The starting design is a 77-residue minibinder that lays its first helix across the target, D-alanine--poly(phosphoribitol) ligase subunit 2 from Fournierella, with support from its second helix. All structures and binding outcomes here are computed predictions, not measurements.

Target sequence: MNEAQFEQKVRCLLAEACGSSAALNEGADLLETGLLDSLALITLLAGLEDMGVEIQPTQVERDAFRTADSIAELCKTFARQAGVVV

Starting binder: DRIIDRYKRIFRNAFYLILLEKPEKYGRKISKSEIEEYFRTEFEKKKPRIAKVLGITEDMLEYIFKSAIEFLIEKAQ

Computed backbone of the complex, before any changes:
């Protein structure tokens, strides 16, 4: 799939994991608001693995999971490495 | 037990990512007891729901949680 299709799937997964489309609001701080709690993050990581993407935590920079935009960019990086996107 | 091993990995990765944000806030090392208490408080509140969502027993979930915490404590050293 292309990167745009992949990103759309990631954003849908993120909203589902957080239980709210508010997770996708521009600039929303998912960590400070508590939208991305432990269960949400577990759900997100499980869904990414189902898409063929395994996040390597030691390669993640601080704040990468703070917003929907930073999550999308992080996931695209790992998707390219895994060959999930062209 | 592939489900157990899968969630052991996912839990430890999730907890590691959450902790990535904590040391910077205070500029200090997080102790073993602080790691356990931080995650245990939320975990106990949500344990029945997490077990249901993952399709495992609460005993299996407790085992997975402890495994993830032990991993983080070892990494903190």
């Amino acid at each position: 799939m292309n990167e745009a299709q992949f990103e759309q799937k990631v954003r849908c997964l993120l909203a589902e994991a957080c239980g709210s489309s508010a997770a996708l609001n521009e600039g929303a701080d998912l960590l400070e608001t508590g939208l991305l709690d432990s269960l949400a993050l577990i759900t997100l990581l499980a869904g990414l693995e189902d898409m063929g993407v395994e996040i390597q935590p030691t390669q993640v920079e601080r704040d990468a999971f703070r917003t929907a935009d930073s999550i999308a960019e992080l996931c695209k990086t790992f998707a390219r490495q895994a060959g999930v996107v062209v | 037990d592939r489900i157990i091993d899968r969630y052991k990995r996912i839990f430890r990765n999730a907890f590691y990512l959450i902790l990535l944000e904590k040391p910077e806030k205070y500029g200090r090392k997080i102790s073993k007891s602080e790691i356990e208490e931080y995650f245990r408080t939320e975990f106990e509140k949500k344990k029945p729901r997490i077990a249901k969502v993952l399709g495992i027993t609460e005993d299996m979930l407790e085992y997975i949680f402890k495994s993830a915490i032990e991993f983080l404590i070892e990494k903190a050293q």

Along the first helix, binder I10, F11, A14, L17 and I18 cover a hydrophobic patch built around target L41, I42 and L45. Salt bridges flank it: binder R6 and R9 engage target D50, E49 and E54 at one end, and binder E21 and E24 engage target R66 and R62 at the other. From the second helix, E42 hydrogen-bonds to target S38, K46 pairs with target D37, and I50 rests on target L39.

Introduced into this binder, N13D, L20D and V53F are a predicted setback for binding. D13 keeps the contact with target P57, D20 trades packing on target V60 and R62 for a salt bridge to R62, and F53 newly reaches target E16 and T43. The cost of stripping water from the new carboxylates may outweigh these gains. The starting design remains the reference, the best so far, on which each trial is built.

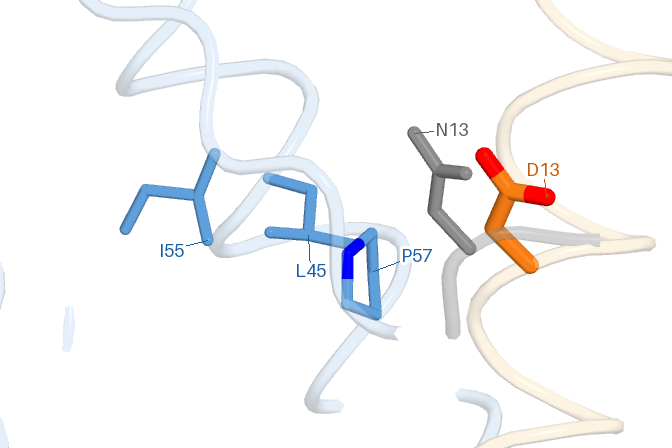
N13D beside target L45, I55 and P57, with the old side chain gray, the new one orange and target residues blue. Each close-up shows one of several predicted models, with close polar atoms joined by dashes; the description keeps to bonds found in a majority of the models.

For binding to the target, I10V with E24Q is predicted to be harmful. Valine, a carbon shorter, still meets target I42 and A46 but no longer L45 or E49, while neutral Q24 gives up the salt bridge to target R62. Either loss could be responsible.

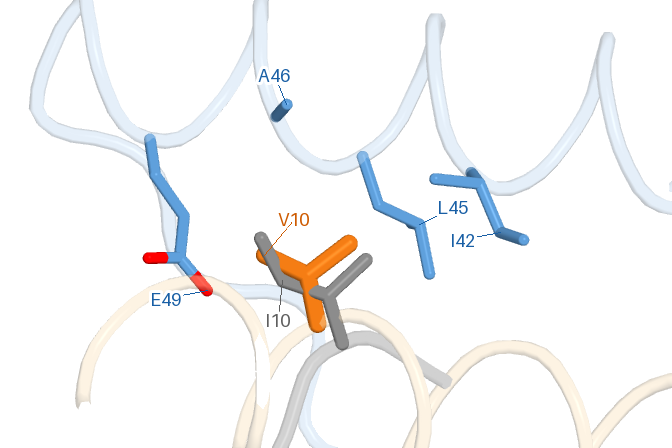
I10V with target I42, L45, A46 and E49.

Relative to the reference, F15P, L20W and E21D seem to disfavor the modelled complex. The pose shifts: W20 spreads over target L31, L41, F65 and their neighbors, while D21 loses the salt bridge to target R66. Binder I10 and A14 come away from target I42 and L41. The large indole may displace the helix, and proline, lacking a backbone NH, may distort it.

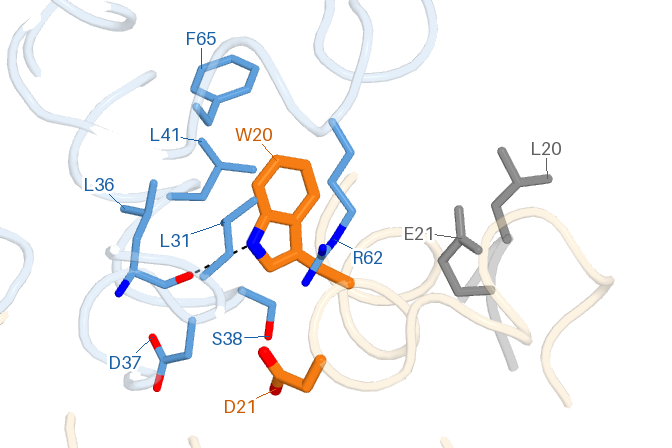
L20W and E21D with target L31, D37, L41, R62 and F65, the old binder overlaid on the new pose.

Introduced together, L17D, E21D and E42R are a large predicted setback. L17 nestles among target L41, L45, P57, V60 and F65, whereas D17, in a shifted pose, meets only target T58. A charge probably suits that nonpolar pocket poorly. D21 finds target R62, but R42 forfeits the hydrogen bonds to target S38, so the blame may be shared.

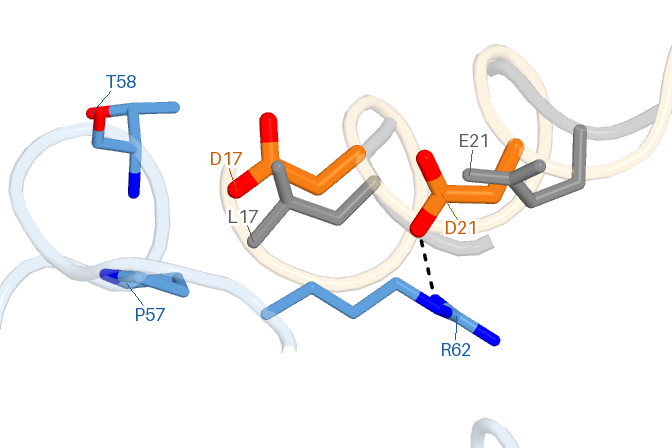
L17D and E21D with target P57, T58 and R62, the old binder overlaid on the new pose.

For predicted binding, F15L, L20D and E42V are very harmful. The pose moves, L15 only grazes target S38, and D20 retains target R62 but not V60. Valine has no side-chain group to replace the hydrogen bonds from E42 to target S38, a plausible part of the loss.

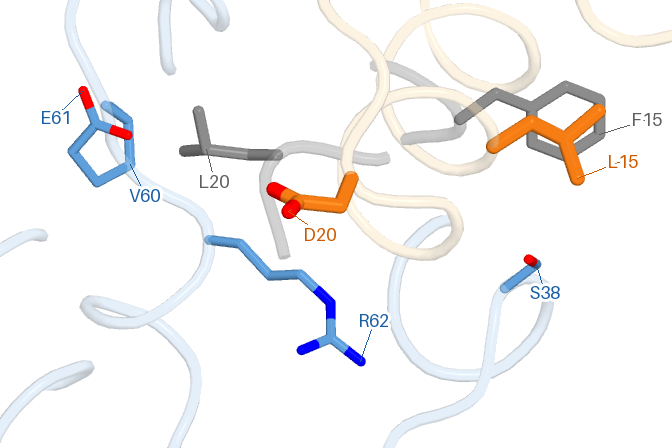
L20D and F15L with target S38, V60, E61 and R62.

Relative to the reference, Y7F and I10W are predicted to disfavor the complex strongly. The variant cannot be placed reliably, so its contacts are unknown. Y7 only brushes the target, but I10 fits among target I42, L45, A46 and E49, where tryptophan may be too bulky.

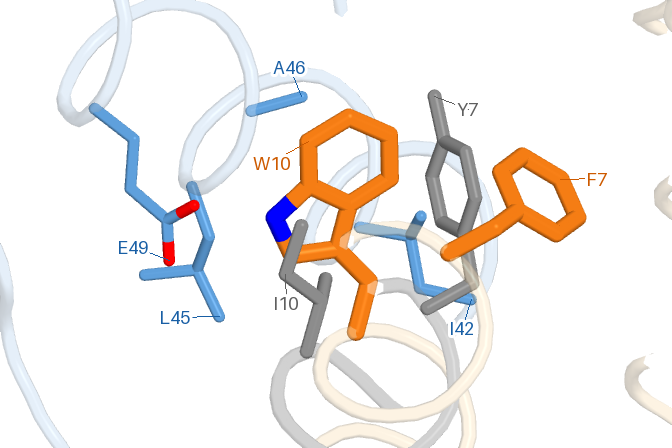
I10W and Y7F with target I42, L45, A46 and E49.

Introduced into the binder, R2A, E21F and E36R are neutral for predicted binding and are not kept. Positions 2 and 36 make no lasting contact before or after. F21 exchanges the glutamate's polar links to target D63 and R66 for packing on target F65, while retaining target L31. This site appears to accept a ring as readily as a charge.

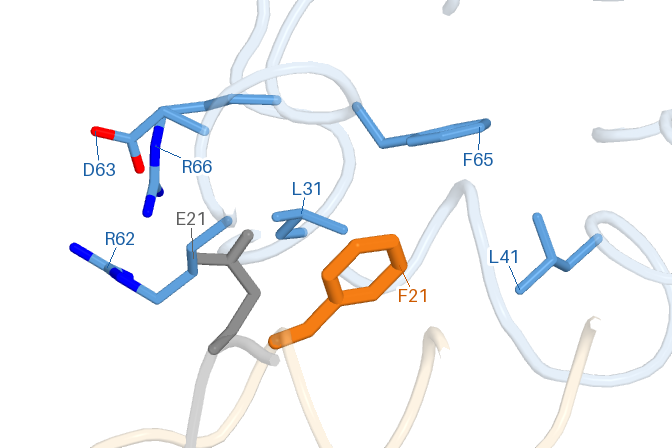
E21F with target L31, D63, F65 and R66.

For binding to the target, N13L with L17V is computed to be very harmful. No dependable pose emerges to explain why. In the reference both positions touch target P57, so changing them together may unsettle that part of the interface.

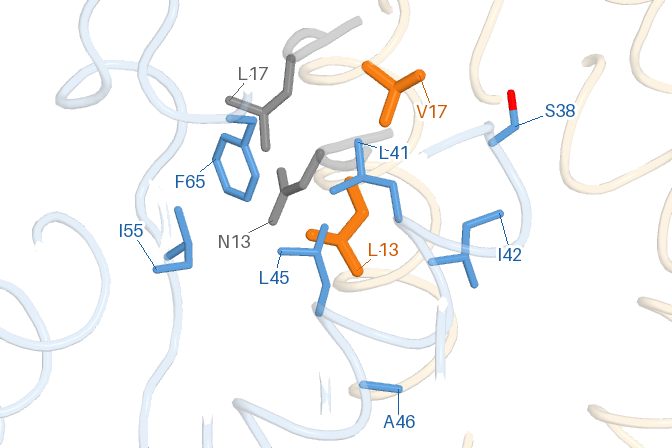
L17V and N13L with target L41, L45, I55 and F65, the variant overlaid on the earlier pose.

Against the reference, N13L, Y16W and E42R seem to disfavor the modelled complex sharply. Again the placement is uncertain. The swaps alter both N13 and Y16 beside target P57 and remove the glutamate that bonds to target S38. N13L, shared with the previous trial, is a suspect, though not an isolated one.

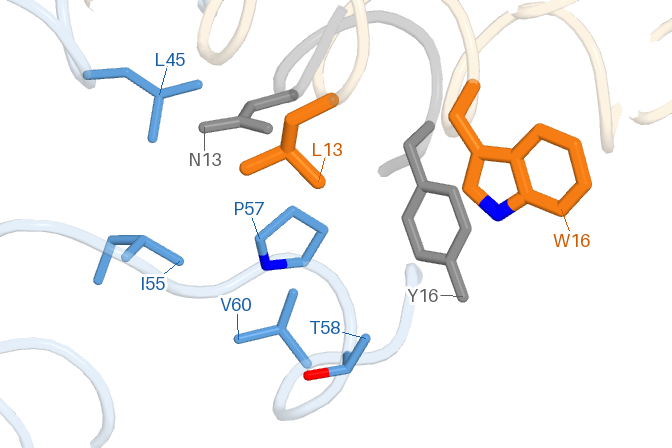
N13L and Y16W with target L45, I55, P57, T58 and V60.

Introduced alone, I50L is a neutral change for predicted binding and is set aside. Both isomers lean on target L39, which suggests that the exact branching matters little here.

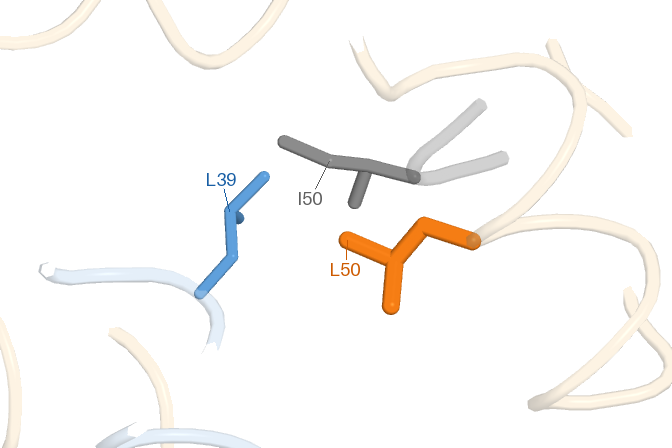
I50L with target L39.

For binding to the target, P23Q, V53F and A76F are predicted to be beneficial, and the variant becomes the reference. Only F53 makes steady contact, reaching target T43 where valine falls short. Nearby, binder A14 and F15 gain target I42 and S38, while L17 and L20 release target V60. The ring is a tempting explanation, but it also appears in the unfavorable first trial, and its companions may act through the binder's fold.

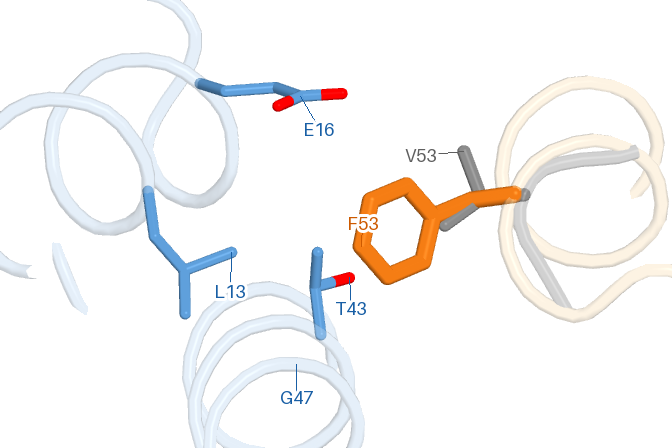
V53F with target L13, E16, T43 and G47, the old binder overlaid on the new pose.

Relative to this new reference, L20Y and E42F seem to disfavor the predicted complex. Y20 packs against target R62, which leucine only skims, and F42 replaces a like-charge approach to target D37 with packing on target D37, S38 and L39. These apparent gains do not explain the result. Losses elsewhere may: binder I10 leaves target L45, and binder E21 loses a salt bridge to target R62.

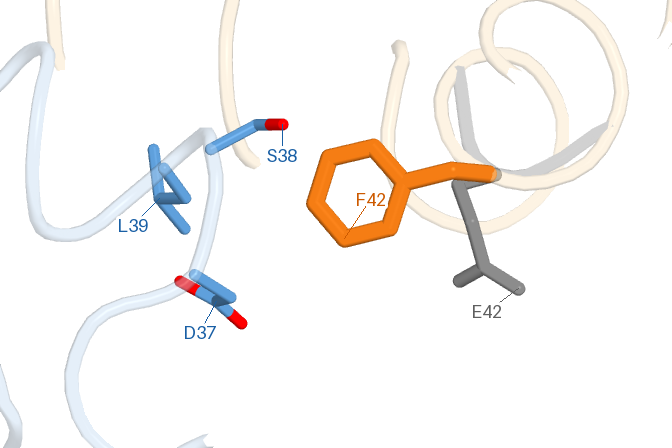
E42F with target D37, S38 and L39, the old binder overlaid on the new pose.

Introduced by itself, L17V is a predicted improvement and is carried forward. Valine keeps target L41, P57 and R62 and gives up F65, so the contacts offer no clear reason. The same swap's earlier poor showing probably reflects its pairing with N13L or the different background.

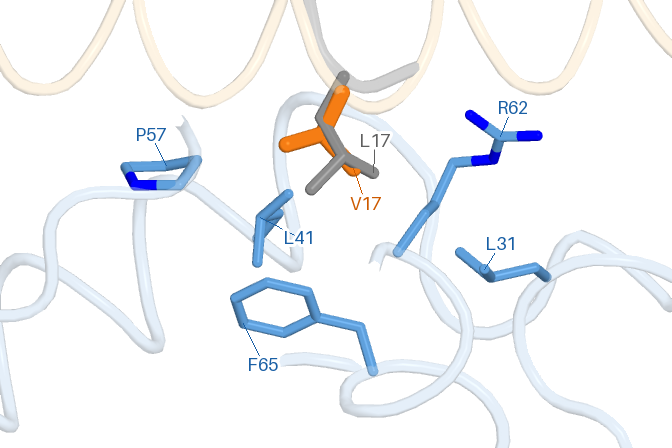
L17V with target L41, P57, R62 and F65.

For predicted binding, V17M and E21Y are beneficial, and both enter the reference. M17 regains target F65 and leaves R62. Y21 trades salt bridges to target R62 and R66 for packing on R62, and hydrogen-bonds to target E32, where glutamate faced a like charge. Relief of that repulsion may contribute.

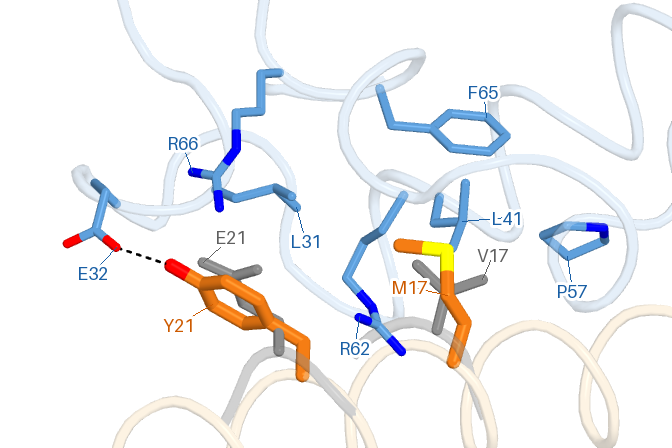
V17M and E21Y with target L31, E32, L41, P57, R62 and F65.

Relative to that reference, M17V, I18Y and K25R seem to favor the modelled complex, and all are kept. Y18 preserves the isoleucine's contacts with target D37, S38 and L41 and adds a hydrogen bond to the backbone of target L36. V17 sits on target P57 and T58, and R25 maintains the lysine's salt bridge to target E32, although binder Y21 loses its bond there. The new backbone bond is a plausible source of the gain.

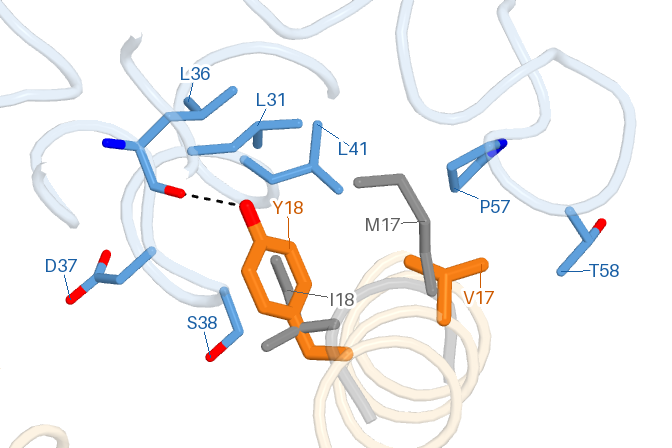
I18Y and M17V with target L36, D37, S38, L41, P57 and T58.

Introduced into this binder, Y18I and F39H are a predicted setback, so the reference stands. I18 packs on the same target residues but cannot bond to the L36 backbone, and H39 loses the phenylalanine's contact with target S38. This supports a role for the tyrosine without separating the two swaps.

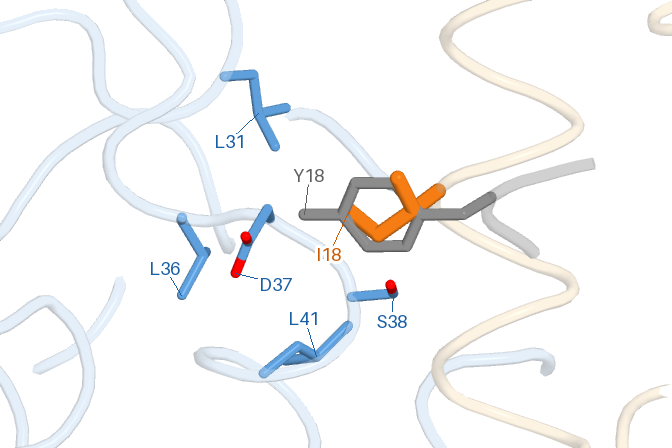
Y18I with target L36, D37, S38 and L41.

The best design overall carries L17V, I18Y, E21Y, P23Q, K25R, V53F and A76F. It is predicted to bind far better than the starting design, with a confidently modelled interface.

Final binder: DRIIDRYKRIFRNAFYVYLLYKQERYGRKISKSEIEEYFRTEFEKKKPRIAKFLGITEDMLEYIFKSAIEFLIEKFQ

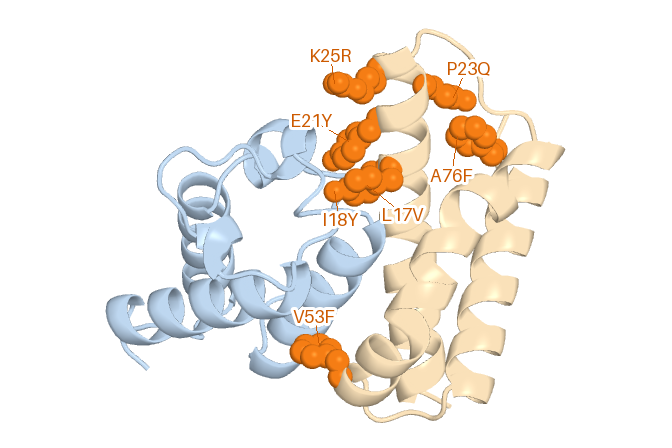
The final complex, with the target pale blue, the binder pale orange and side chains that differ from the start as orange spheres.

The predictions favor a binder with a nonpolar center and complementary charges at its edges. Binder I10, F11, A14 and F15 cover the region around target I42, while F43 and I50 meet target L39 and F53 extends the interface to target L13 and T43. Position 17 suits a modest hydrophobic side chain, valine or methionine. Tyrosines at 18 and 21 belong to the favored combinations, the first both packing and bonding to the target backbone. Around them, basic residues at binder positions 6, 9, 25 and 46 meet target carboxylates, and binder E24 meets target R62.

The predictions argue against shrinking or greatly enlarging binder I10, placing aspartate at 17, or putting proline at 15 in the middle of the helix. Every trial that replaces binder N13, L20 or E42 also fares worse, even when the new side chain adds contacts. These warnings come from combined swaps, so they mark positions to treat cautiously rather than proven individual causes.